Student: The target is NlpC/P60 family protein, from Bacillota, and the binder is a nanobody; residues are numbered straight along each chain.
Target sequence: MEKMTENMIHWAESKLGSTEYAGWCLSFIEDALEISNGIEIFGGDSAKESCEMYYDAIQTGVPERGAFVFYDCLCPSENGPVGWGHCGISLGDGRVIHAWDIVRIDDYLAIEKLTALTGDHPKYLGWVALERVLSQKPIM
Starting binder sequence: QVQLQESGGGLVQAGGSLRLSCAASGNIYRIYRMGWYRQAPGKEREFVAAIRHSGRAYYADSVKGRFTISRDNAKNTVYLQMNSLKPEDTAVYYCASSRGKYWGQGTQVTVSS

Folding the sequences together gives this model.
């Protein structure tokens, strides 16, 4: 577990400043875990869906190192605002590495001050331990 | 609701090649990861390959070096180029979202000796 966590974080940090994942926050954190460790994981199609899939293990407070960190965030849609959400990887010291406009590191609560294209701000929901992410089975 | 449509399966001799396609349509949000799975008669469905929106690919060990997955994000279509086919590659091949939420109907690939 510790090796997988450090592989993921090292990979994620190698992307700092990159625009490759702009608008693809879930892809960034799942690629970090999957590519760095040669595995496949089975999250949702958005940060919101992944948060819902891991709902049984959501925790509050300062995220532990390697945890997936989730935020609520509204996006425009034909049926009104839709909370597709935002997410990142905890560095364990209150900082989160995440793909916003670029891959960047911010304090987990300072992320709430970022402004989405909708004018909305992320709202911290909590974190999920990496063990729970790794335990998720495919949805059939 | 998302629909996935496979095509390109068929009968091919060992050593031959096939190219499978999977087009996504319907109420498409962001399909950031798509993949291929296969199921041979009497066996469990197994992972073959997946590709992310970025173009990064991941393969099962049994197909590395022989199969190549690619995607055209503008068309929401994923391709599986299968080279150097072996009889053990015979299976129904399923396109799926990267999260396994949506599956296609499958396309038969049969590799004869």
């Amino acid at each position: 577990m510790e090796k997988m966590t450090e592989n993921m974080i090292h990979w994620a940090e190698s992307k700092l400043g990159s625009t490759e994942y702009a608008g693809w926050c879930l892809s960034f954190i799942e690629d970090a875990l999957e590519i760095s460790n040669g595995i496949e994981i089975f999250g949702g199609d958005s940060a919101k869906e992944s948060c819902e899939m891991y709902y049984d293990a959501i925790q509050t407070g300062v995220p532990e190192r390697g945890a997936f960190v989730f935020y609520d965030c509204l996006c425009p849609s034909e049926n009104g605002p839709v909370g597709w959400g935002h997410c990142g990887i905890s560095l364990g010291d209150g900082r989160v590495i995440h793909a916003w406009d670029i891959v960047r590191i911010d304090d987990y609560l300072a992320i709430e001050k970022l402004t989405a294209l909708t004018g909305d701000h992320p709202k911290y929901l909590g974190w999920v331990a990496l063990e729970r992410v790794l335990s998720q089975k495919p949805i059939m | 609701q998302v629909q996935l449509q496979e095509s390109g399966g068929g009968l091919v001799q060992a050593g031959g090649s096939l190219r499978l396609s999977c087009a996504a349509s319907g109420n498409i949000y962001r399909i950031y990861r798509m993949g291929w799975y296969r199921q041979a008669p009497g066996k469990e469905r197994e992972f073959v390959a997946a590709i992310r929106h970025s173009g990064r690919a991941y393969y099962a060990d049994s197909v590395k070096g022989r199969f190549t997955i690619s995607r055209d994000n503008a068309k929401n279509t994923v391709y599986l180029q299968m080279n150097s086919l072996k009889p053990e590659d015979t299976a129904v091949y399923y396109c799926a979202s990267s999260r396994g939420k949506y599956w296609g109907q499958g396309t038969q690939v049969t590799v004869s000796s």
Every structure and outcome here is computed: the verdicts reflect predicted interface quality, and no experiment stands behind them. Round one changes two residues in the binder's first loop, CDR1: R30W/Y32S. Claim: this variant and the starting design bind the target about equally. True or false?

Tutor: False; the variant is predicted to bind worse, so the starting design stays the current lead. R30W trades a long, charged side chain for a broad aromatic one, and Y32S trims an aromatic ring to a small polar group. Neither the old nor the new residues are placed reliably against the target, so no contact explains the drop, and the pair can't be split into separate effects.

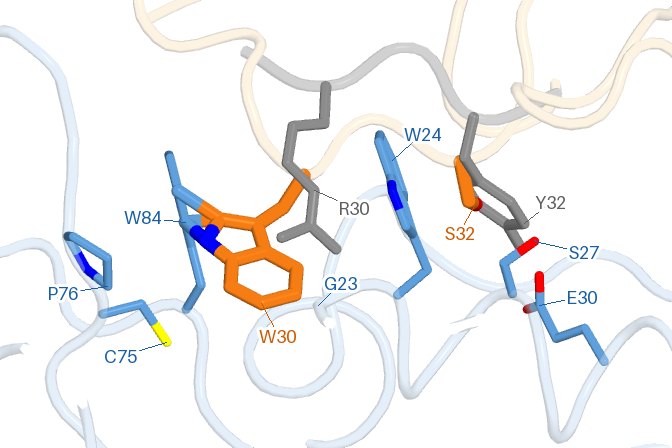
Close-up of R30W and Y32S, with the old side chains gray, the new ones orange and target residues such as W24, S27, E30 and W84 blue. Only one of the repeated predictions is pictured each time, with dashes for its possible hydrogen bonds; the text goes by what most predictions agree on, which may be fewer bonds.

Student: Round two stays in CDR1 with R30N/R33F. Statement: this pair would impair recognition of the target. True?

Tutor: True, recognition is predicted to be impaired, and the lead is unchanged. Both substitutions remove a positive charge: asparagine is shorter and neutral, phenylalanine neutral and greasy. Whether that loss is the cause is open, because the model again gives no trustworthy placement before or after.

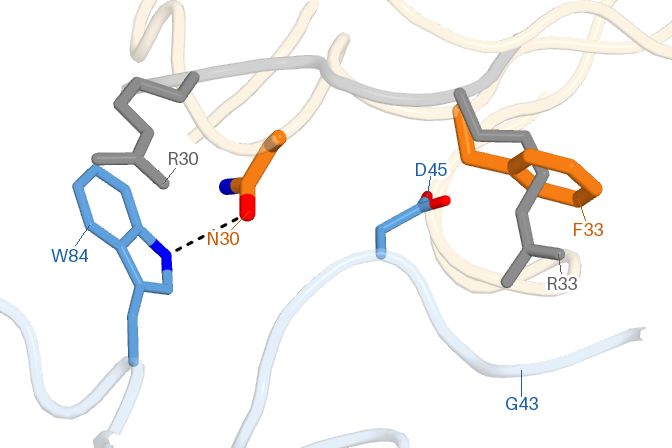
Close-up of R30N and R33F, with the old binder laid onto the new pose and target residues G43, D45 and W84 drawn.

Student: Next is R33H/H53V, one substitution in CDR1 and one in CDR2. True or false: it makes the nanobody a weaker binder of the target?

Tutor: True, it is expected to become weaker, so the starting design still leads. Histidine is smaller than arginine and carries less positive charge; valine replaces a polar ring with a small greasy group. With no dependable contacts on either side of the change, the result can't be traced to either position.

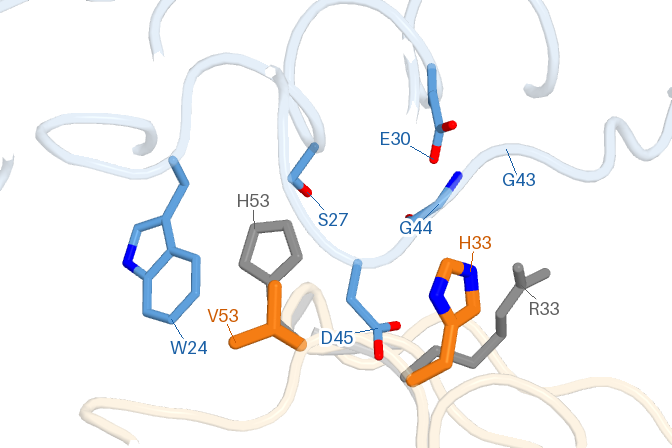
Close-up of R33H and H53V, with the old binder laid onto the new pose and target residues including W24, E30, G43 and D45 drawn.

Student: Now Y32I/S98R, pairing CDR1 with CDR3. Explain what it does to binding.

Tutor: It is predicted to enhance binding, and this variant becomes the current lead. The model now places both residues. I32 rests against the target's W24, L26 and S27. R98 forms a salt bridge with the target's E30, hydrogen-bonds to the backbone of its I41, G43 and G44, and lies against F42 and G43. A likely reason is charge: arginine offers E30 an opposite partner, which serine cannot. The two came together, so they share the credit.

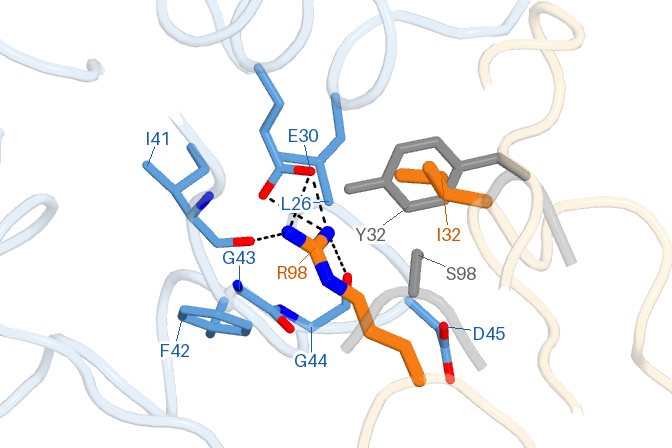
Close-up of Y32I and S98R, with target residues including L26, E30, F42, G43 and G44 drawn.

Student: From that lead, take Y58E/K101R, in CDR2 and CDR3. Is it likely to be harmful to binding?

Tutor: Yes, likely harmful by prediction; the lead stays. In the lead, Y58 hydrogen-bonds to the target's E34 and sits against its E40, while K101 only grazes E49. The variant has no reliable contacts at either position. Glutamate at 58 would put a negative charge beside two acids, a plausible cause, though K101R came along with it.

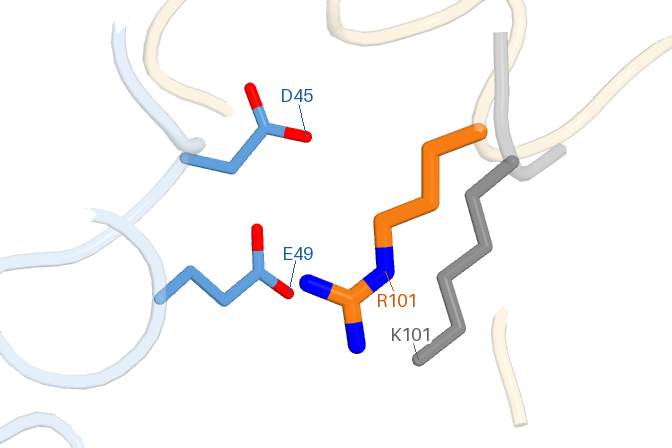
Close-up of K101R, with the variant laid onto the earlier design's pose and target residues D45 and E49 drawn.

Student: Then Y58D by itself. Claim: it and the current lead bind the target about equally. True or false?

Tutor: False; the variant is predicted to bind worse, and the lead holds. Here the substitution stands alone, so the loss belongs to position 58. Tyrosine's contacts with the target's E34 and E40 are no longer seen with any confidence. Aspartate, like glutamate, probably suffers from repulsion by those acids.

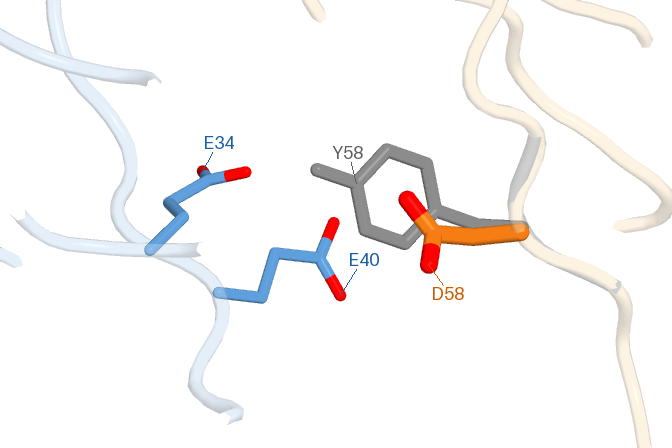
Close-up of Y58D, with the variant laid onto the earlier design's pose and target residues E34 and E40 drawn.

Student: R56Y/G100M touches CDR2 and CDR3. Statement: it would impair recognition of the target. True?

Tutor: True, recognition is predicted to be impaired; the lead is kept. Yet Y56 still lies against the target's I35, as R56 did, and M100 makes fuller contact with M140 than glycine managed. The binder's R33 also gains a salt bridge with the target's E34, while N27 loses a hydrogen bond to N79. That balance doesn't explain the verdict.

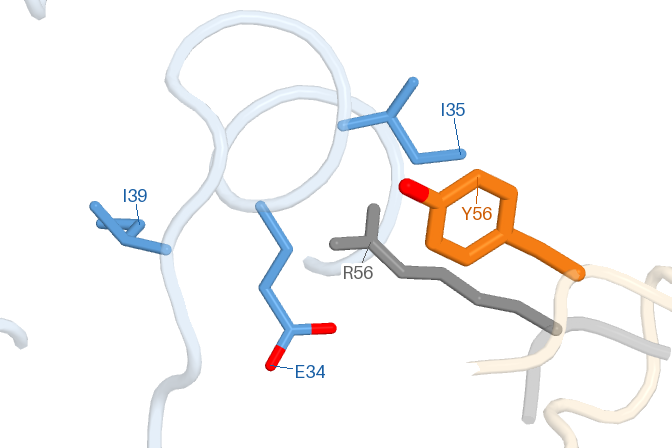
Close-up of R56Y, with target residues E34, I35 and I39 drawn.

Student: Back in CDR1, R30S/I32F. True or false: it makes the nanobody a weaker binder?

Tutor: True, and by a large margin in the predictions; the lead stands. R30 had hydrogen-bonded to the backbone of the target's G23 and covered G23 and W84, while I32 covered W24, L26 and S27. Neither replacement is placed with confidence. Serine is probably too short to cover what arginine did, but phenylalanine's share of the damage is unknown.

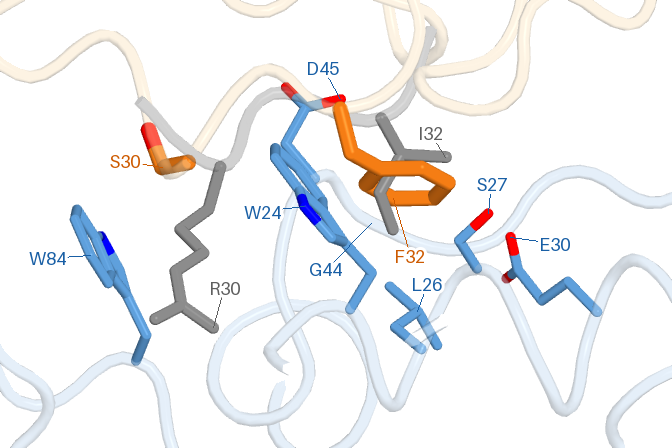
Close-up of R30S and I32F, with target residues including G23's neighbor W24, L26, S27 and W84 drawn.

Student: S54E/R56N changes two CDR2 residues. What does it do to binding?

Tutor: It is predicted to impair binding severely, so nothing is carried forward. S54 had hydrogen-bonded to the target's D31, and R56 had lain against I35; both contacts drop out of the confident picture. Glutamate near D31 likely adds repulsion, though the loss of arginine may matter as well.

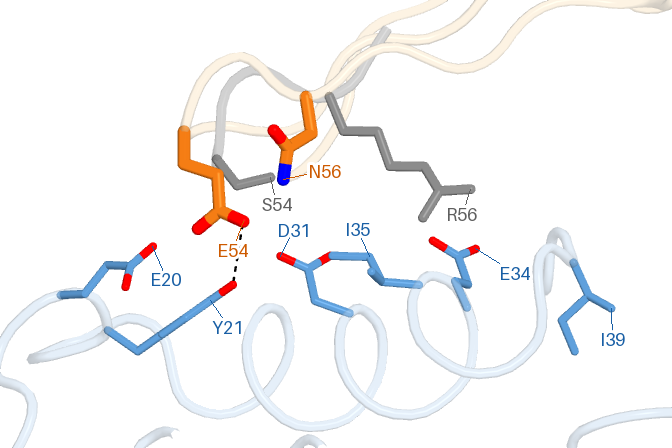
Close-up of S54E and R56N, with target residues including D31, E34 and I35 drawn.

Student: I32N/G100T, in CDR1 and CDR3: is it likely to be harmful to binding?

Tutor: Yes, likely harmful according to the model, and the lead remains. N32 picks up hydrogen bonds to the target's S27 and E30 but gives up I32's contact with W24 and L26. T100 only brushes I139 and M140. Elsewhere, S97 gains a hydrogen bond to D45 and R99 reaches I139, while R98 loses its bond to G44's backbone. Perhaps a polar side chain suits the greasy W24 and L26 poorly; the pairing leaves that unproven.

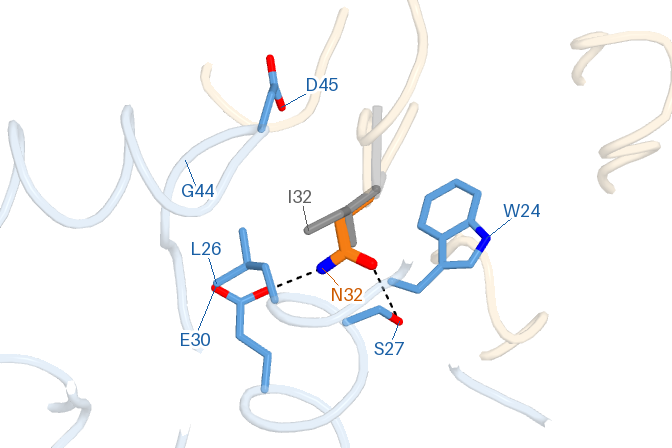
Close-up of I32N, with target residues including W24, L26, S27 and E30 drawn.

Student: R98Y is a single substitution in CDR3. Claim: the variant and the current lead bind about equally. True or false?

Tutor: False; the variant is predicted to bind worse, and R98 stays in the lead. Arginine's salt bridge with the target's E30, its hydrogen bonds to the loop backbone at I41, G43 and G44, and its contact with F42 and G43 all vanish from the confident picture. Tyrosine is large but uncharged, so it can't replace the salt bridge.

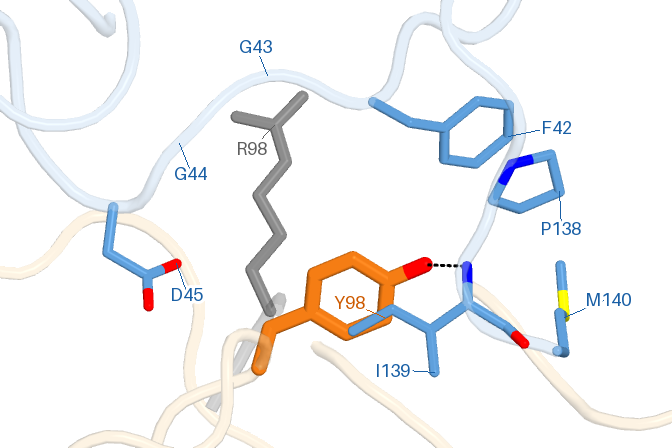
Close-up of R98Y, with target residues including F42, G43, G44 and I139 drawn.

Student: Y58M/R99M puts methionine into CDR2 and CDR3. Statement: it would impair recognition. True?

Tutor: True, recognition is predicted to be impaired; the lead is unchanged. M58 keeps contact with the target's E40 but loses the hydrogen bond to E34. M99 gives up R99's salt bridge with E49 and touches F42, M53, P138 and I139 instead. R30 gains contact with W24, while S54 loses its bond to D31 and R98 its bond to G43's backbone. The new greasy contact apparently doesn't repay the lost polar bonds.

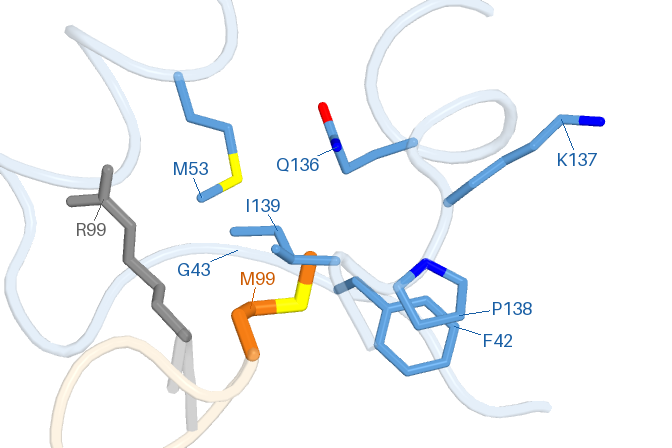
Close-up of R99M, with target residues including F42, M53, P138 and I139 drawn.

Student: R98V alone, then. True or false: it makes the nanobody a weaker binder?

Tutor: True, it is predicted to become weaker, and R98 is retained. Valine merely grazes the target's I139, and arginine's bonds to E30 and the loop backbone are gone. R33 gains a hydrogen bond to I41's backbone, while N27 loses its bond to N79. As with tyrosine, the missing charge is the likeliest reason.

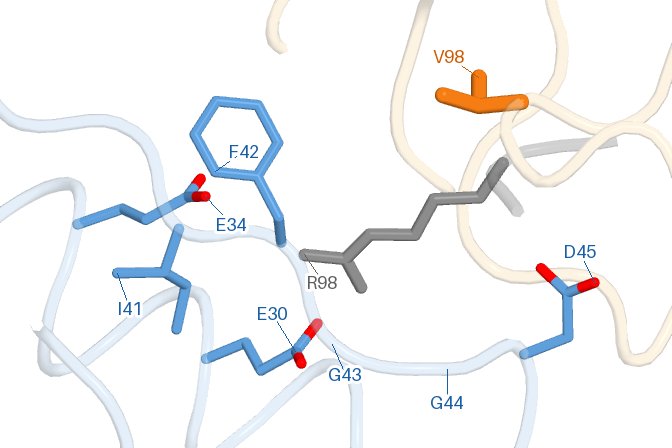
Close-up of R98V, with target residues including E30, I41, F42, G43 and G44 drawn.

Student: R30W/R99T brings tryptophan back to position 30, now with a CDR3 change. Explain what it does to binding.

Tutor: It is predicted to enhance binding greatly, and it becomes the current lead. W30 covers the target's D45, S46 and W84, replacing R30's contacts with G23 and W84. T99 gives up the salt bridge with E49 but hydrogen-bonds to D45 and rests on G44 and D45. Y29 shifts from W84 to W24, and I31 reaches D45; N27 loses its bond to N79, and I32 its contact with W24. Tryptophan's broad aromatic surface probably suits W84, but the two substitutions share the credit.

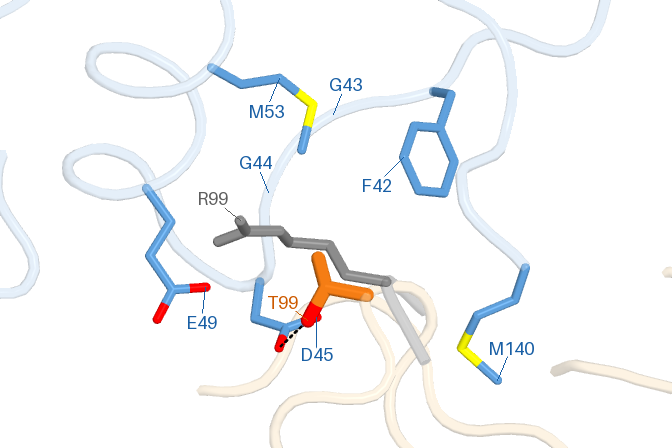
Close-up of R99T, with target residues including G44, D45, E49 and M53 drawn.

Student: From there, G100F in CDR3. Is it likely to be harmful to binding?

Tutor: No, likely beneficial by prediction, and it becomes the lead. Glycine barely met the target's M140; F100 lies against I139. R45 gains a hydrogen bond to M140's backbone, while Y29 loses its bond to W24 and W103 its contact with M140. The likely gain is greasy surface that glycine lacks, and this time a single substitution earns the credit.

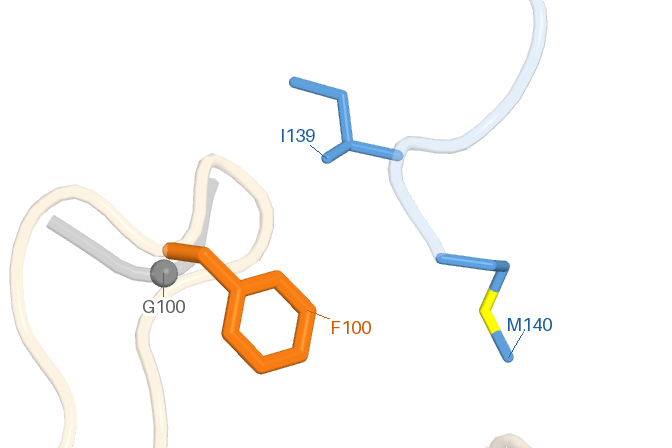
Close-up of G100F, with target residues I139 and M140 drawn.

Student: Which design ends up best, and what does this target want from a binder?

Tutor: The last lead is the overall best, predicted to be far better than the start. It carries R30W, Y32I, S98R, R99T and G100F.
Final binder sequence: QVQLQESGGGLVQAGGSLRLSCAASGNIYWIIRMGWYRQAPGKEREFVAAIRHSGRAYYADSVKGRFTISRDNAKNTVYLQMNSLKPEDTAVYYCASRTFKYWGQGTQVTVSS

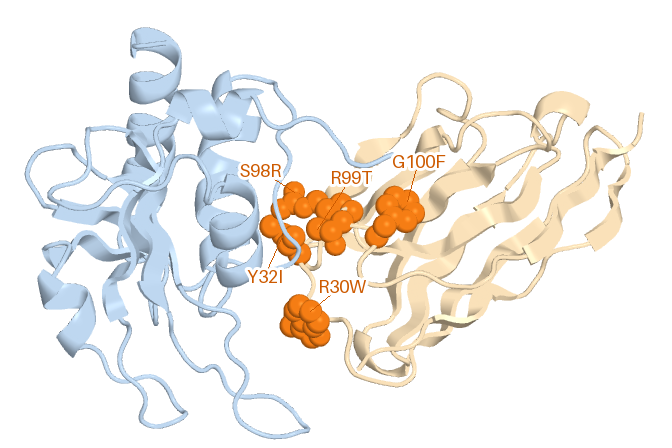
The whole final complex, with the target pale blue, the binder pale orange and the side chains that differ from the start shown as orange spheres.

Tutor: The predictions favor positive charge against the target's acids. Arginine at 98 is the clearest case: tyrosine and valine each fail there alone. In the final model R52 and R56 also pair with acids on the target's helices, R33 with E40, and K101 with E49. Keep tyrosine at 58, where it bonds to E34, and avoid acids there; methionine looks poor too, but was tried only in a pair. An acid at 54 is also suspect, again from a pair. In CDR1, the predictions favor tryptophan at 30 and isoleucine at 32, facing W84 and the L26–S27 stretch, though both arrived with partners, and tryptophan at 30 also appeared in a losing pair. In CDR3, threonine at 99 suits D45, with the same caution, while phenylalanine at 100 helps by itself, giving I139 a greasy partner.